# Editing a minibinder against a TlpA family protein

The binder covers a surface that runs from a leucine-rich helix near the target's N-terminus to loops bearing a tryptophan and several charged side chains. The target is a TlpA family protein disulfide reductase from Sedimenticola, and the binder has 87 residues in three helices and their loops.

Target sequence: MERSGAALFLASLLLLGGLPGAGYRSLPSAEAAQKAAPAAGNAWEMPAFRLQGLDGAWHRLDEWRGRVILLNFWASWCAPCQYEIRELVGYQSRLGGRGLQILGLGVDEPRRLKNVARTLGINYPVLIADPTGNGKLMRQWGNRTGVIPYNVVIARDGRIAFVHRGPLDRETFERRILPLLDGGIDD

Starting binder: QIEISEEEFKKFIRKNIIIFLKFLKKFYKEAKKKGNEEDFKRFAKFRLSFAKEFLNEDVSKEERFELFVELQETFLQDFQNIYFLIQ

Predicted starting complex, target first:
């Protein structure tokens, strides 16, 4: 147990030393890497998708036009995703009436997504985005490396406001997403 | 900004894939003992499919540094997922 954790930690150090001149002291901030965006700047210019939800219904992204949309890419095997989802459930409950719409885009088998969604009490739509794990939709939305959780935030006017790689913390949510709900912050 | 040649970038990708495969082999039995075999397999398949695409993909000079940073974070998260699957 401690041995396994130490081995994983040491492997992480080896990966950090992989490029010339790219030691830990010269790494850019995680925030700079998280600002990479999908190819389009507006969600309505992206290739449209139509995905079946865990509710059995088919959904399009434009059903939620006018809301602040949080696309949350996740998988059942992703423990950091499950921790983040607990917070997202709370955000949806408190902020849905102010125009927040979280969409869980599952990159896993529908049965596995359904089991975790039930266990975590997910209170927003969960769409079956990539049941085979082929990665196509995530790559279209700017995720070339397959990191999850992966969050794309779409403003009320469809502008892709930012992309977040890895778990979305409370400070980032409050700084980057809450102001979008007020409708006039960028206007 | 640090300039990274295409050859150096692909060596980084290959090195990380090899290291990742070694850790998958090392920890598969522990994940299986914990009843996490299927989750471990799905995790491994998903992550390897993304990593392998970079071996055949041309990455522009402007993108290599940003992708290097993103890939390092992604590989670190992979080890966190392995850790949880062997608990």
């Amino acid at each position: 147990m401690e041995r396994s954790g130490a081995a994983l930690f040491l492997a992480s150090l080896l990966l950090l030393g992989g490029l010339p001149g790219a030691g830990y002291r010269s790494l850019p901030s995680a925030e700079a890497a998280q600002k990479a965006a999908p190819a389009a700047g507006n969600a309505w210019e992206m290739p449209a998708f139509r995905l079946q939800g865990l509710d059995g219904a088919w959904h399009r992204l434009d059903e939620w036009r006018g809301r602040v949309i949080l696309l949350n890419f996740w998988a059942s095997w992703c423990a950091p995703c499950q921790y983040e989802i607990r917070e997202l459930v709370g955000y949806q409950s408190r902020l849905g009436g102010r125009g927040l719409q979280i969409l869980g885009l599952g990159v896993d088998e529908p049965r596995r997504l359904k089991n975790v969604a039930r266990t975590l009490g997910i209170n927003y739509p969960v769409l079956i985005a990539d049941p085979t794990g082929n990665g196509k939709l995530m790559r279209q939305w700017g995720n070339r490396t397959g990191v999850i959780p992966y969050n794309v935030v779409i403003a009320r006017d469809g502008r892709i406001a930012f992309v977040h790689r890895g778990p979305l913390d409370r400070e980032t949510f409050e700084r980057r997403i809450l102001p979008l709900l007020d409708g006039g912050i960028d206007d | 900004q640090i300039e990274i040649s295409e050859e150096e970038f692909k060596k980084f990708i290959r090195k990380n894939i090899i290291i990742f495969l070694k850790f998958l082999k090392k920890f598969y039995k522990e994940a299986k003992k914990k009843g996490n075999e299927e989750d471990f397999k799905r995790f491994a398949k998903f992550r390897l499919s993304f990593a392998k695409e970079f071996l055949n993909e041309d990455v522009s000079k402007e993108e290599r540094f940003e992708l290097f940073v993103e890939l390092q974070e992604t590989f670190l998260q992979d080890f966190q997922n392995i850790y949880f699957l062997i608990q």

All structures and changes in binding here are predicted, not measured. Each variant edits the binder and is compared with the running best, initially the starting design.

## Variant 1: K to E at position 15

What is the predicted verdict on this edit?

Result: Beneficial. Binder K15 grazes target G18, while E15 has no lasting contact, so the gain may be indirect. Elsewhere, binder E38 gains a salt bridge to target R112. This becomes the running best.

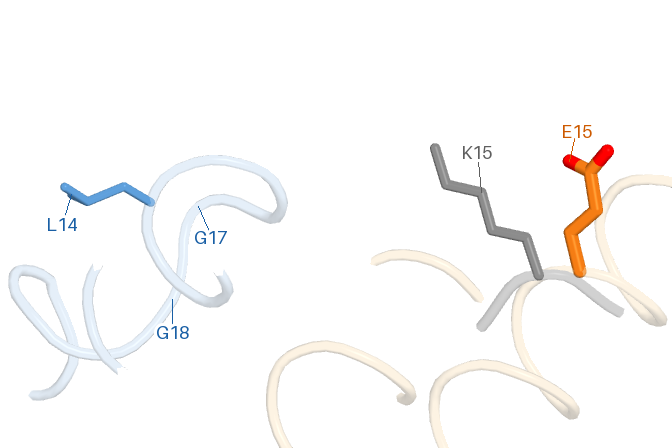
K to E at position 15, with the old side chain gray, the new one orange, and target L14, G17 and G18 blue. Each close-up shows one of several predicted models, with close polar atoms joined by dashes; only those that persist from model to model count as bonds in the text.

## Variant 2: E to H at position 38, D to Q at 39, F to E at 54, L to W at 67

Should we expect these edits to improve the binder?

Result: No, expect a decline. Binder H38 hydrogen-bonds to target E109, but positions 38 and 39 lose their salt bridges to target R112, and position 54 loses its packing against target R144. Any of these losses could contribute.

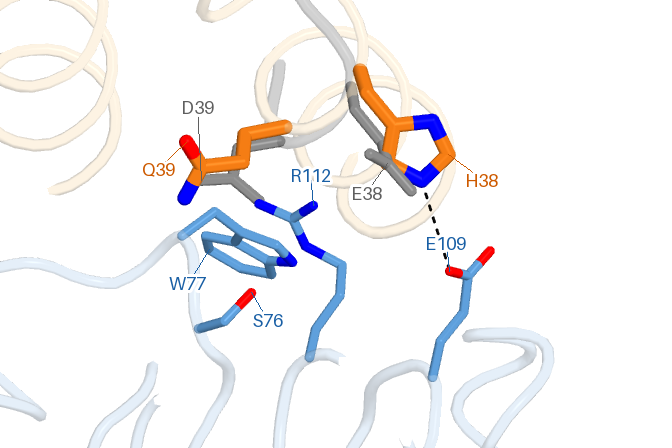
E to H at position 38 and D to Q at 39, with target W77, E109 and R112.

## Variant 3: L to F at position 71, Q to H at 77, F to Y at 79, F to W at 84

What is the predicted binding consequence?

Result: Decline. The pose shifts, binder position 71 loosens against target T145, and position 79 leaves target L16. Helix 3 may not accommodate these bulkier side chains together.

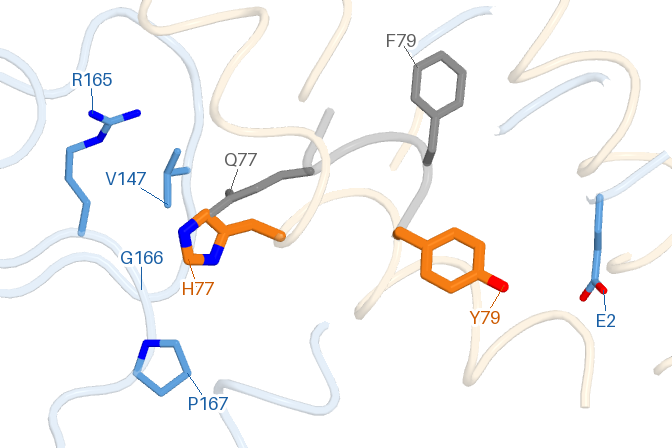
Q to H at position 77 and F to Y at 79 near target V147 and R165, with the old binder overlaid on the new pose.

## Variant 4: S to N at position 49

What's the binding verdict here?

Result: Indifferent, with no real change predicted. Binder N49 adds a hydrogen bond to the backbone of target G133, without evident benefit. The running best stands.

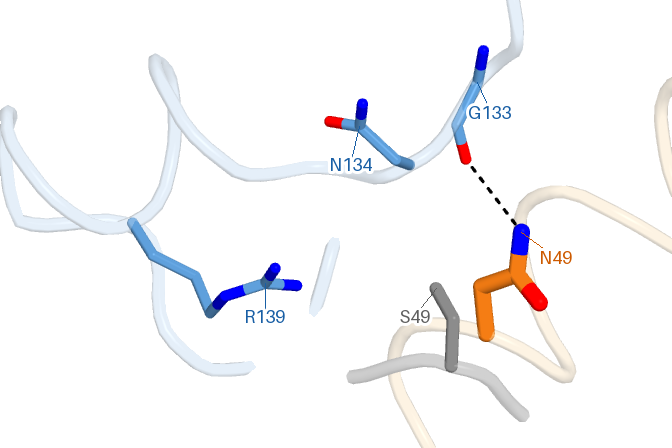
S to N at position 49, with target G133, N134 and R139.

## Variant 5: S to N at position 49, F to E at 65, F to Y at 68, E to Q at 70

Predicted verdict on this combination?

Result: Beneficial. Binder F68 has no stable contact, whereas Y68, with its added hydroxyl, hydrogen-bonds to the backbone of target G23 and R25. The pose shifts, and binder E3, E8 and F12 engage the same loop. Binder Q70 packs against target R165 without the former salt bridge, while binder N49 and E65 make little or no contact. The loop contacts may help, but no single edit can be credited. All four enter the running best.

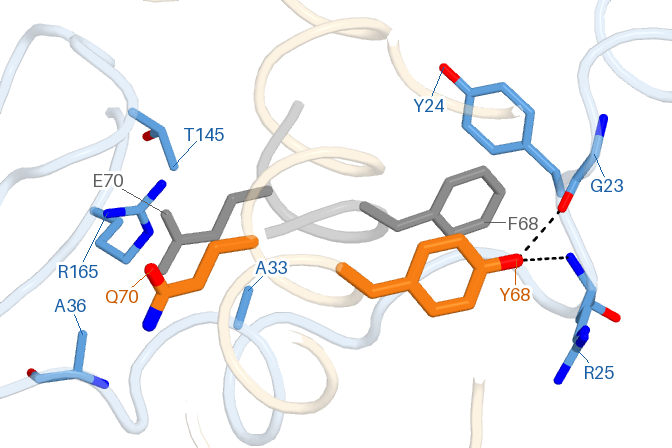
F to Y at position 68 and E to Q at 70, with target G23, R25 and R165.

## Variant 6: E to M at position 15, F to H at 54, E to S at 57, Q to L at 70

If we introduce these, should binding improve?

Result: No, expect a decline. At target R144, binder H54 trades packing for a backbone hydrogen bond, and position 57 loses its salt bridge. These changes or the accompanying shift in pose may be responsible.

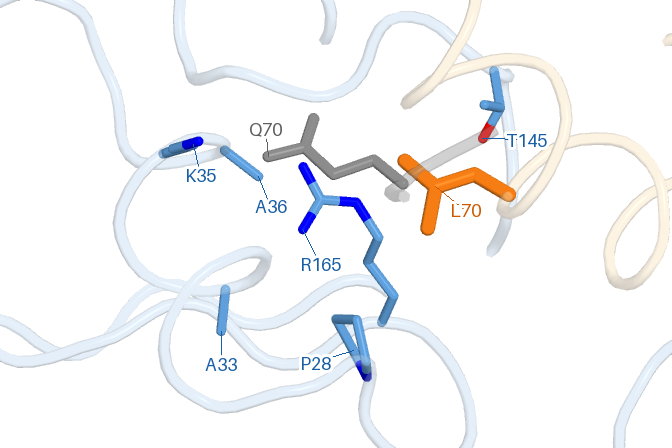
Q to L at position 70, with target A36, T145 and R165.

## Variant 7: F to A at position 50

What effect on binding is expected?

Result: None. Binder F50 lies against target G135, M138, R139 and R144 through G146, a patch that alanine only skims. The binder repositions and its F46 gains target I148, which may compensate.

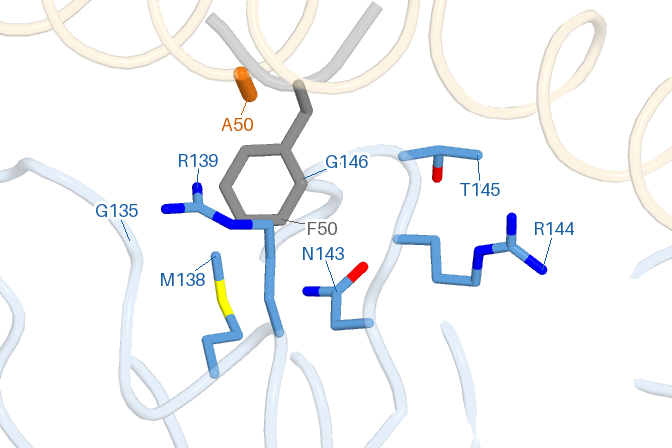
F to A at position 50, with target M138, R139, R144 and T145.

## Variant 8: F to L at position 46, E to S at 57, Y to F at 68, F to M at 84

What's the binding verdict on this set?

Result: Indifferent, with predicted binding about the same. Binder L46 retains packing against target W77, V107 and M138, suggesting that a smaller hydrophobic group can serve. Position 68 loses its hydrogen bonds, and the contacts leave unclear why this is tolerated.

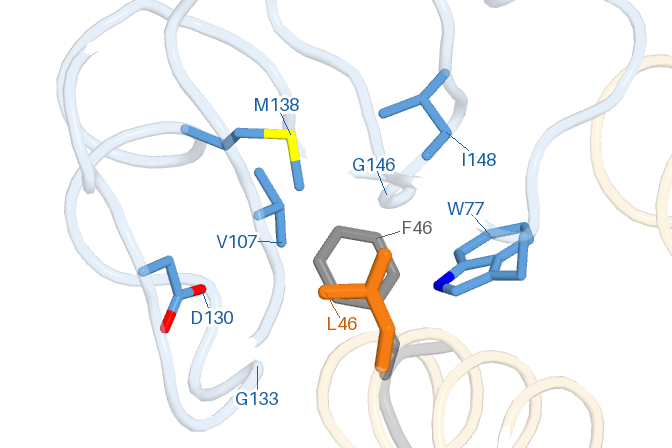
F to L at position 46, with target W77, V107 and M138.

## Variant 9: F to V at position 43, F to Y at 50, F to Y at 54, E to V at 73

What verdict do the predictions give?

Result: Strongly detrimental. Binder V43 still meets target W77, and both new tyrosines hydrogen-bond to the target backbone. The cost of burying hydroxyls, or thinner cover over the tryptophan, might outweigh those bonds, but the contacts do not explain so large a drop.

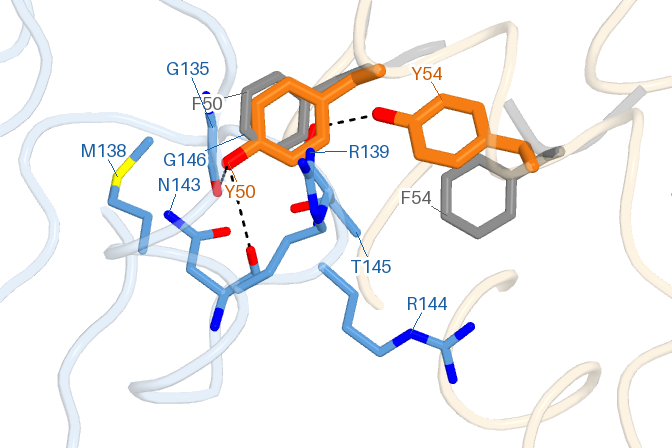
F to Y at positions 50 and 54, with target G135, N143 and T145.

## Variant 10: F to L at position 54

Should we expect a better binder from this edit?

Result: No, expect no meaningful change. Leucine rests against target R144 as phenylalanine does, so nonpolar contact with the arginine seems sufficient without a ring.

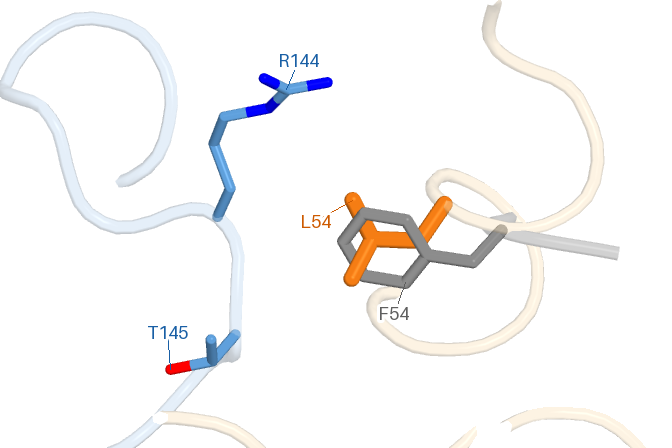
F to L at position 54, with target R144 and T145.

## Variant 11: F to Y at position 27, R to E at 42, Y to F at 68, L to K at 76

Which word describes the predicted consequence?

Result: Decline. Binder R42 forms salt bridges with target D108 and E109, whereas E42 faces them with like charge. Repulsion is a plausible cause, although binder Y27 also loses target F9, and binder F68 and K76 leave the loop around target Y24.

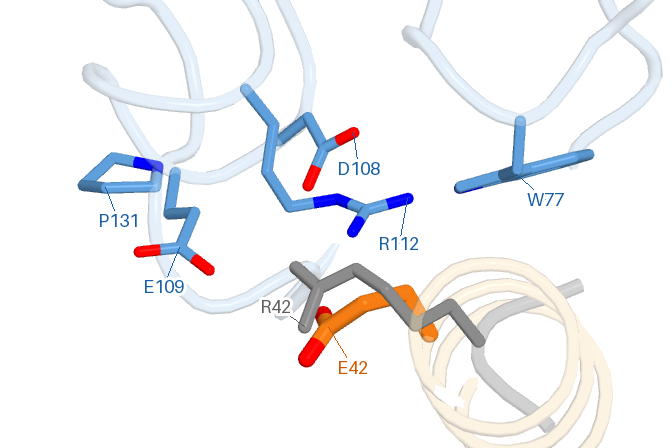
R to E at position 42, with target D108, E109 and R112.

## Variant 12: V to K at position 69

What's the verdict for binding?

Result: Indifferent, with no real change expected. Packing moves from target A33 to nearby P28, apparently an even trade.

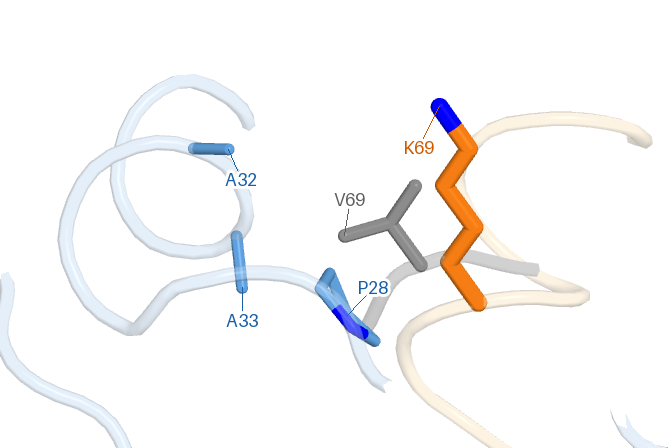
V to K at position 69, with target P28, A32 and A33.

## Variant 13: F to W at position 12, F to N at 23, L to R at 67, Q to E at 77

Predicted verdict on these four edits?

Result: Strongly detrimental. Binder F23 nestles against target F9, S12, L13 and L16, all of which the polar asparagine loses. Binder R67 also puts positive charge beside target R144, where leucine packs in the running best. Both changes may contribute.

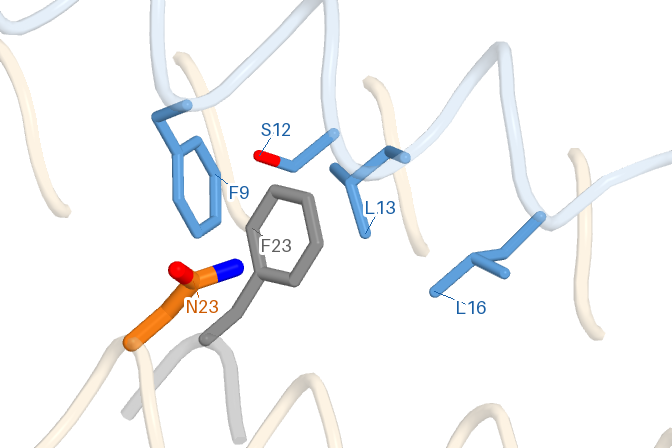
F to N at position 23, with target F9, S12, L13 and L16.

## Variant 14: E to R at position 38

If we reverse this charge, should the binder improve?

Result: No, expect no meaningful change. Contact with target R112 gives way to a salt bridge with target E109. This mixed patch appears to accept either charge at binder position 38.

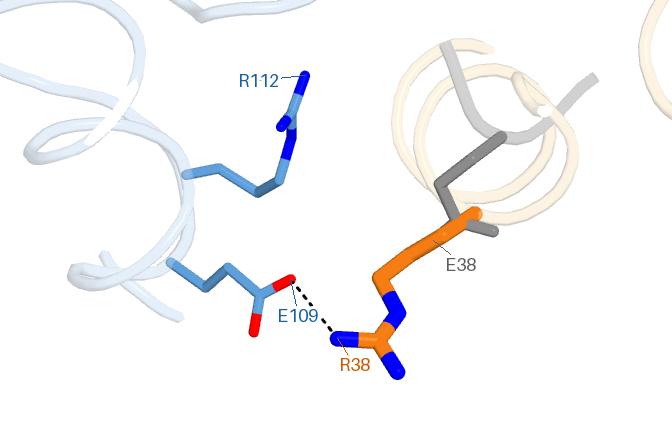
E to R at position 38, with target E109 and R112.

## Variant 15: Q to K at position 72

What binding change is predicted?

Result: None. Binder Q72 leans on target Y24. In a shifted pose, lysine instead touches target L16 and hydrogen-bonds to its backbone, perhaps balancing the loss.

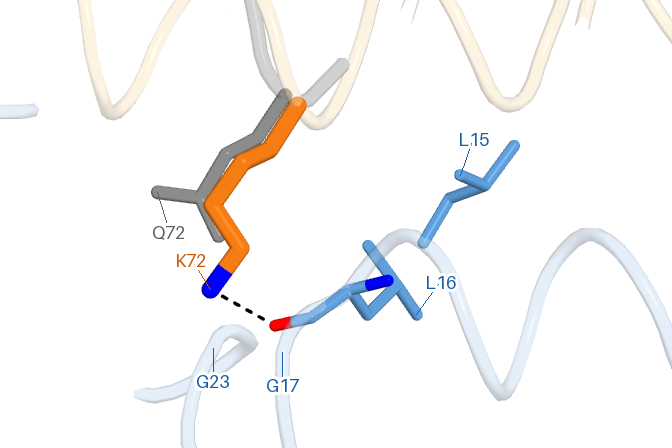
Q to K at position 72 near target L16 and G23, with the old binder overlaid on the new pose.

## Variant 16: I to F at position 2, F to V at 27, E to N at 53, E to S at 73

What's the binding verdict on this group?

Result: Unfavorable, with weaker binding predicted. Binder V27 gives up most of the ring's contact with target L8, F9 and S12, and uncharged binder N53 loses the salt bridge to target R139. Either loss could matter.

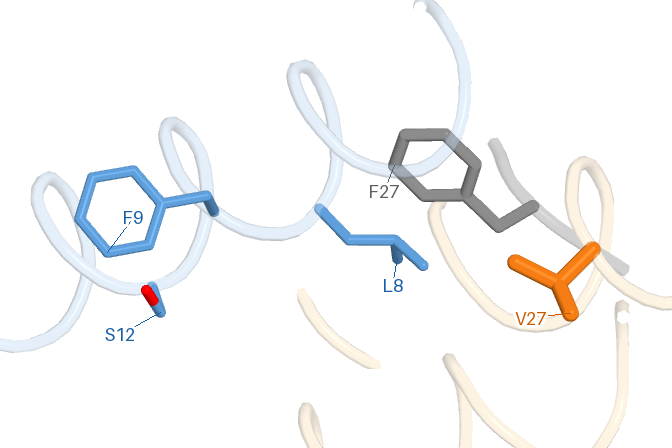
F to V at position 27, with target L8, F9 and S12.

## Variant 17: F to L at position 23, K to E at 26, V to K at 69, F to L at 79

What is the computed verdict?

Result: Neutral. Binder positions 23 and 26 release the target's N-terminal helix as the pose shifts. Binder L79 settles against target L10, L14, G18 and L19, possibly replacing that packing.

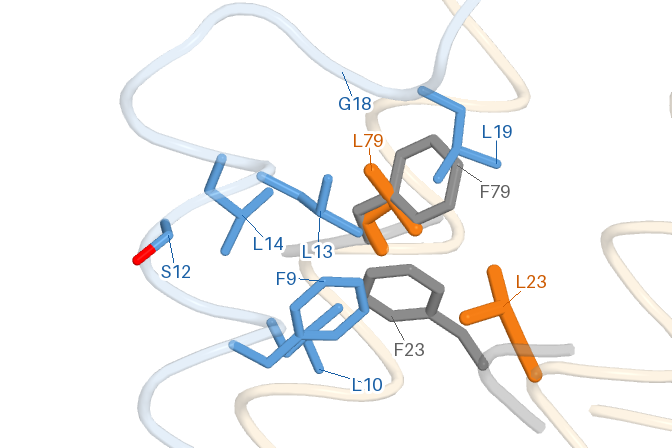
F to L at positions 23 and 79, with target F9, L10, L14 and L19.

## What this target wants from a binder

The overall best is variant 5, which carries K to E at position 15, S to N at 49, F to E at 65, F to Y at 68 and E to Q at 70. It is predicted to bind far better than the start, with a confidently modelled interface.

Final binder: QIEISEEEFKKFIRENIIIFLKFLKKFYKEAKKKGNEEDFKRFAKFRLNFAKEFLNEDVSKEEREELYVQLQETFLQDFQNIYFLIQ

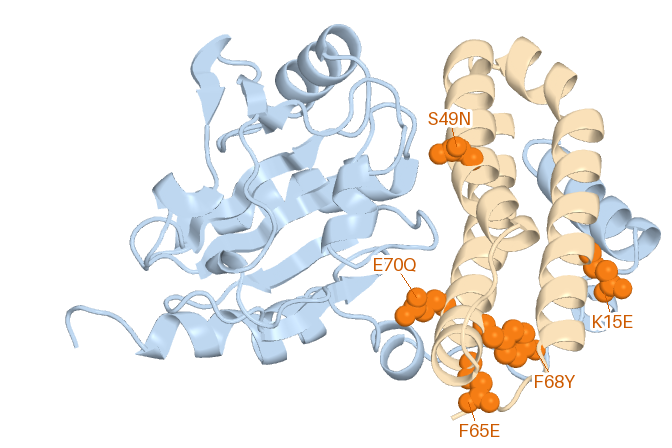
The final complex, with the target pale blue, the binder pale orange and the edited side chains as orange spheres.

The predictions favor hydrophobic side chains at binder positions 23 and 27 against the target's N-terminal helix, at 43 and 46 against target W77, and at 54 and 67 against target R144. Complementary charges surround these: binder D39 meets target R112, binder R42 meets target D108 and E109, and binder E53 meets target R139.

Binder Y68 engages the target's G23 to R25 loop and binder F50 packs broadly, yet each is replaced in a variant with little predicted cost. Binder positions 38, 69 and 72 tolerate a positive charge.

The predictions argue against polar replacements at binder positions 23 and 54, acid at 42, positive charge at 67, and several bulkier residues at once on helix 3. These cautions come from combined edits, so each remains an inference.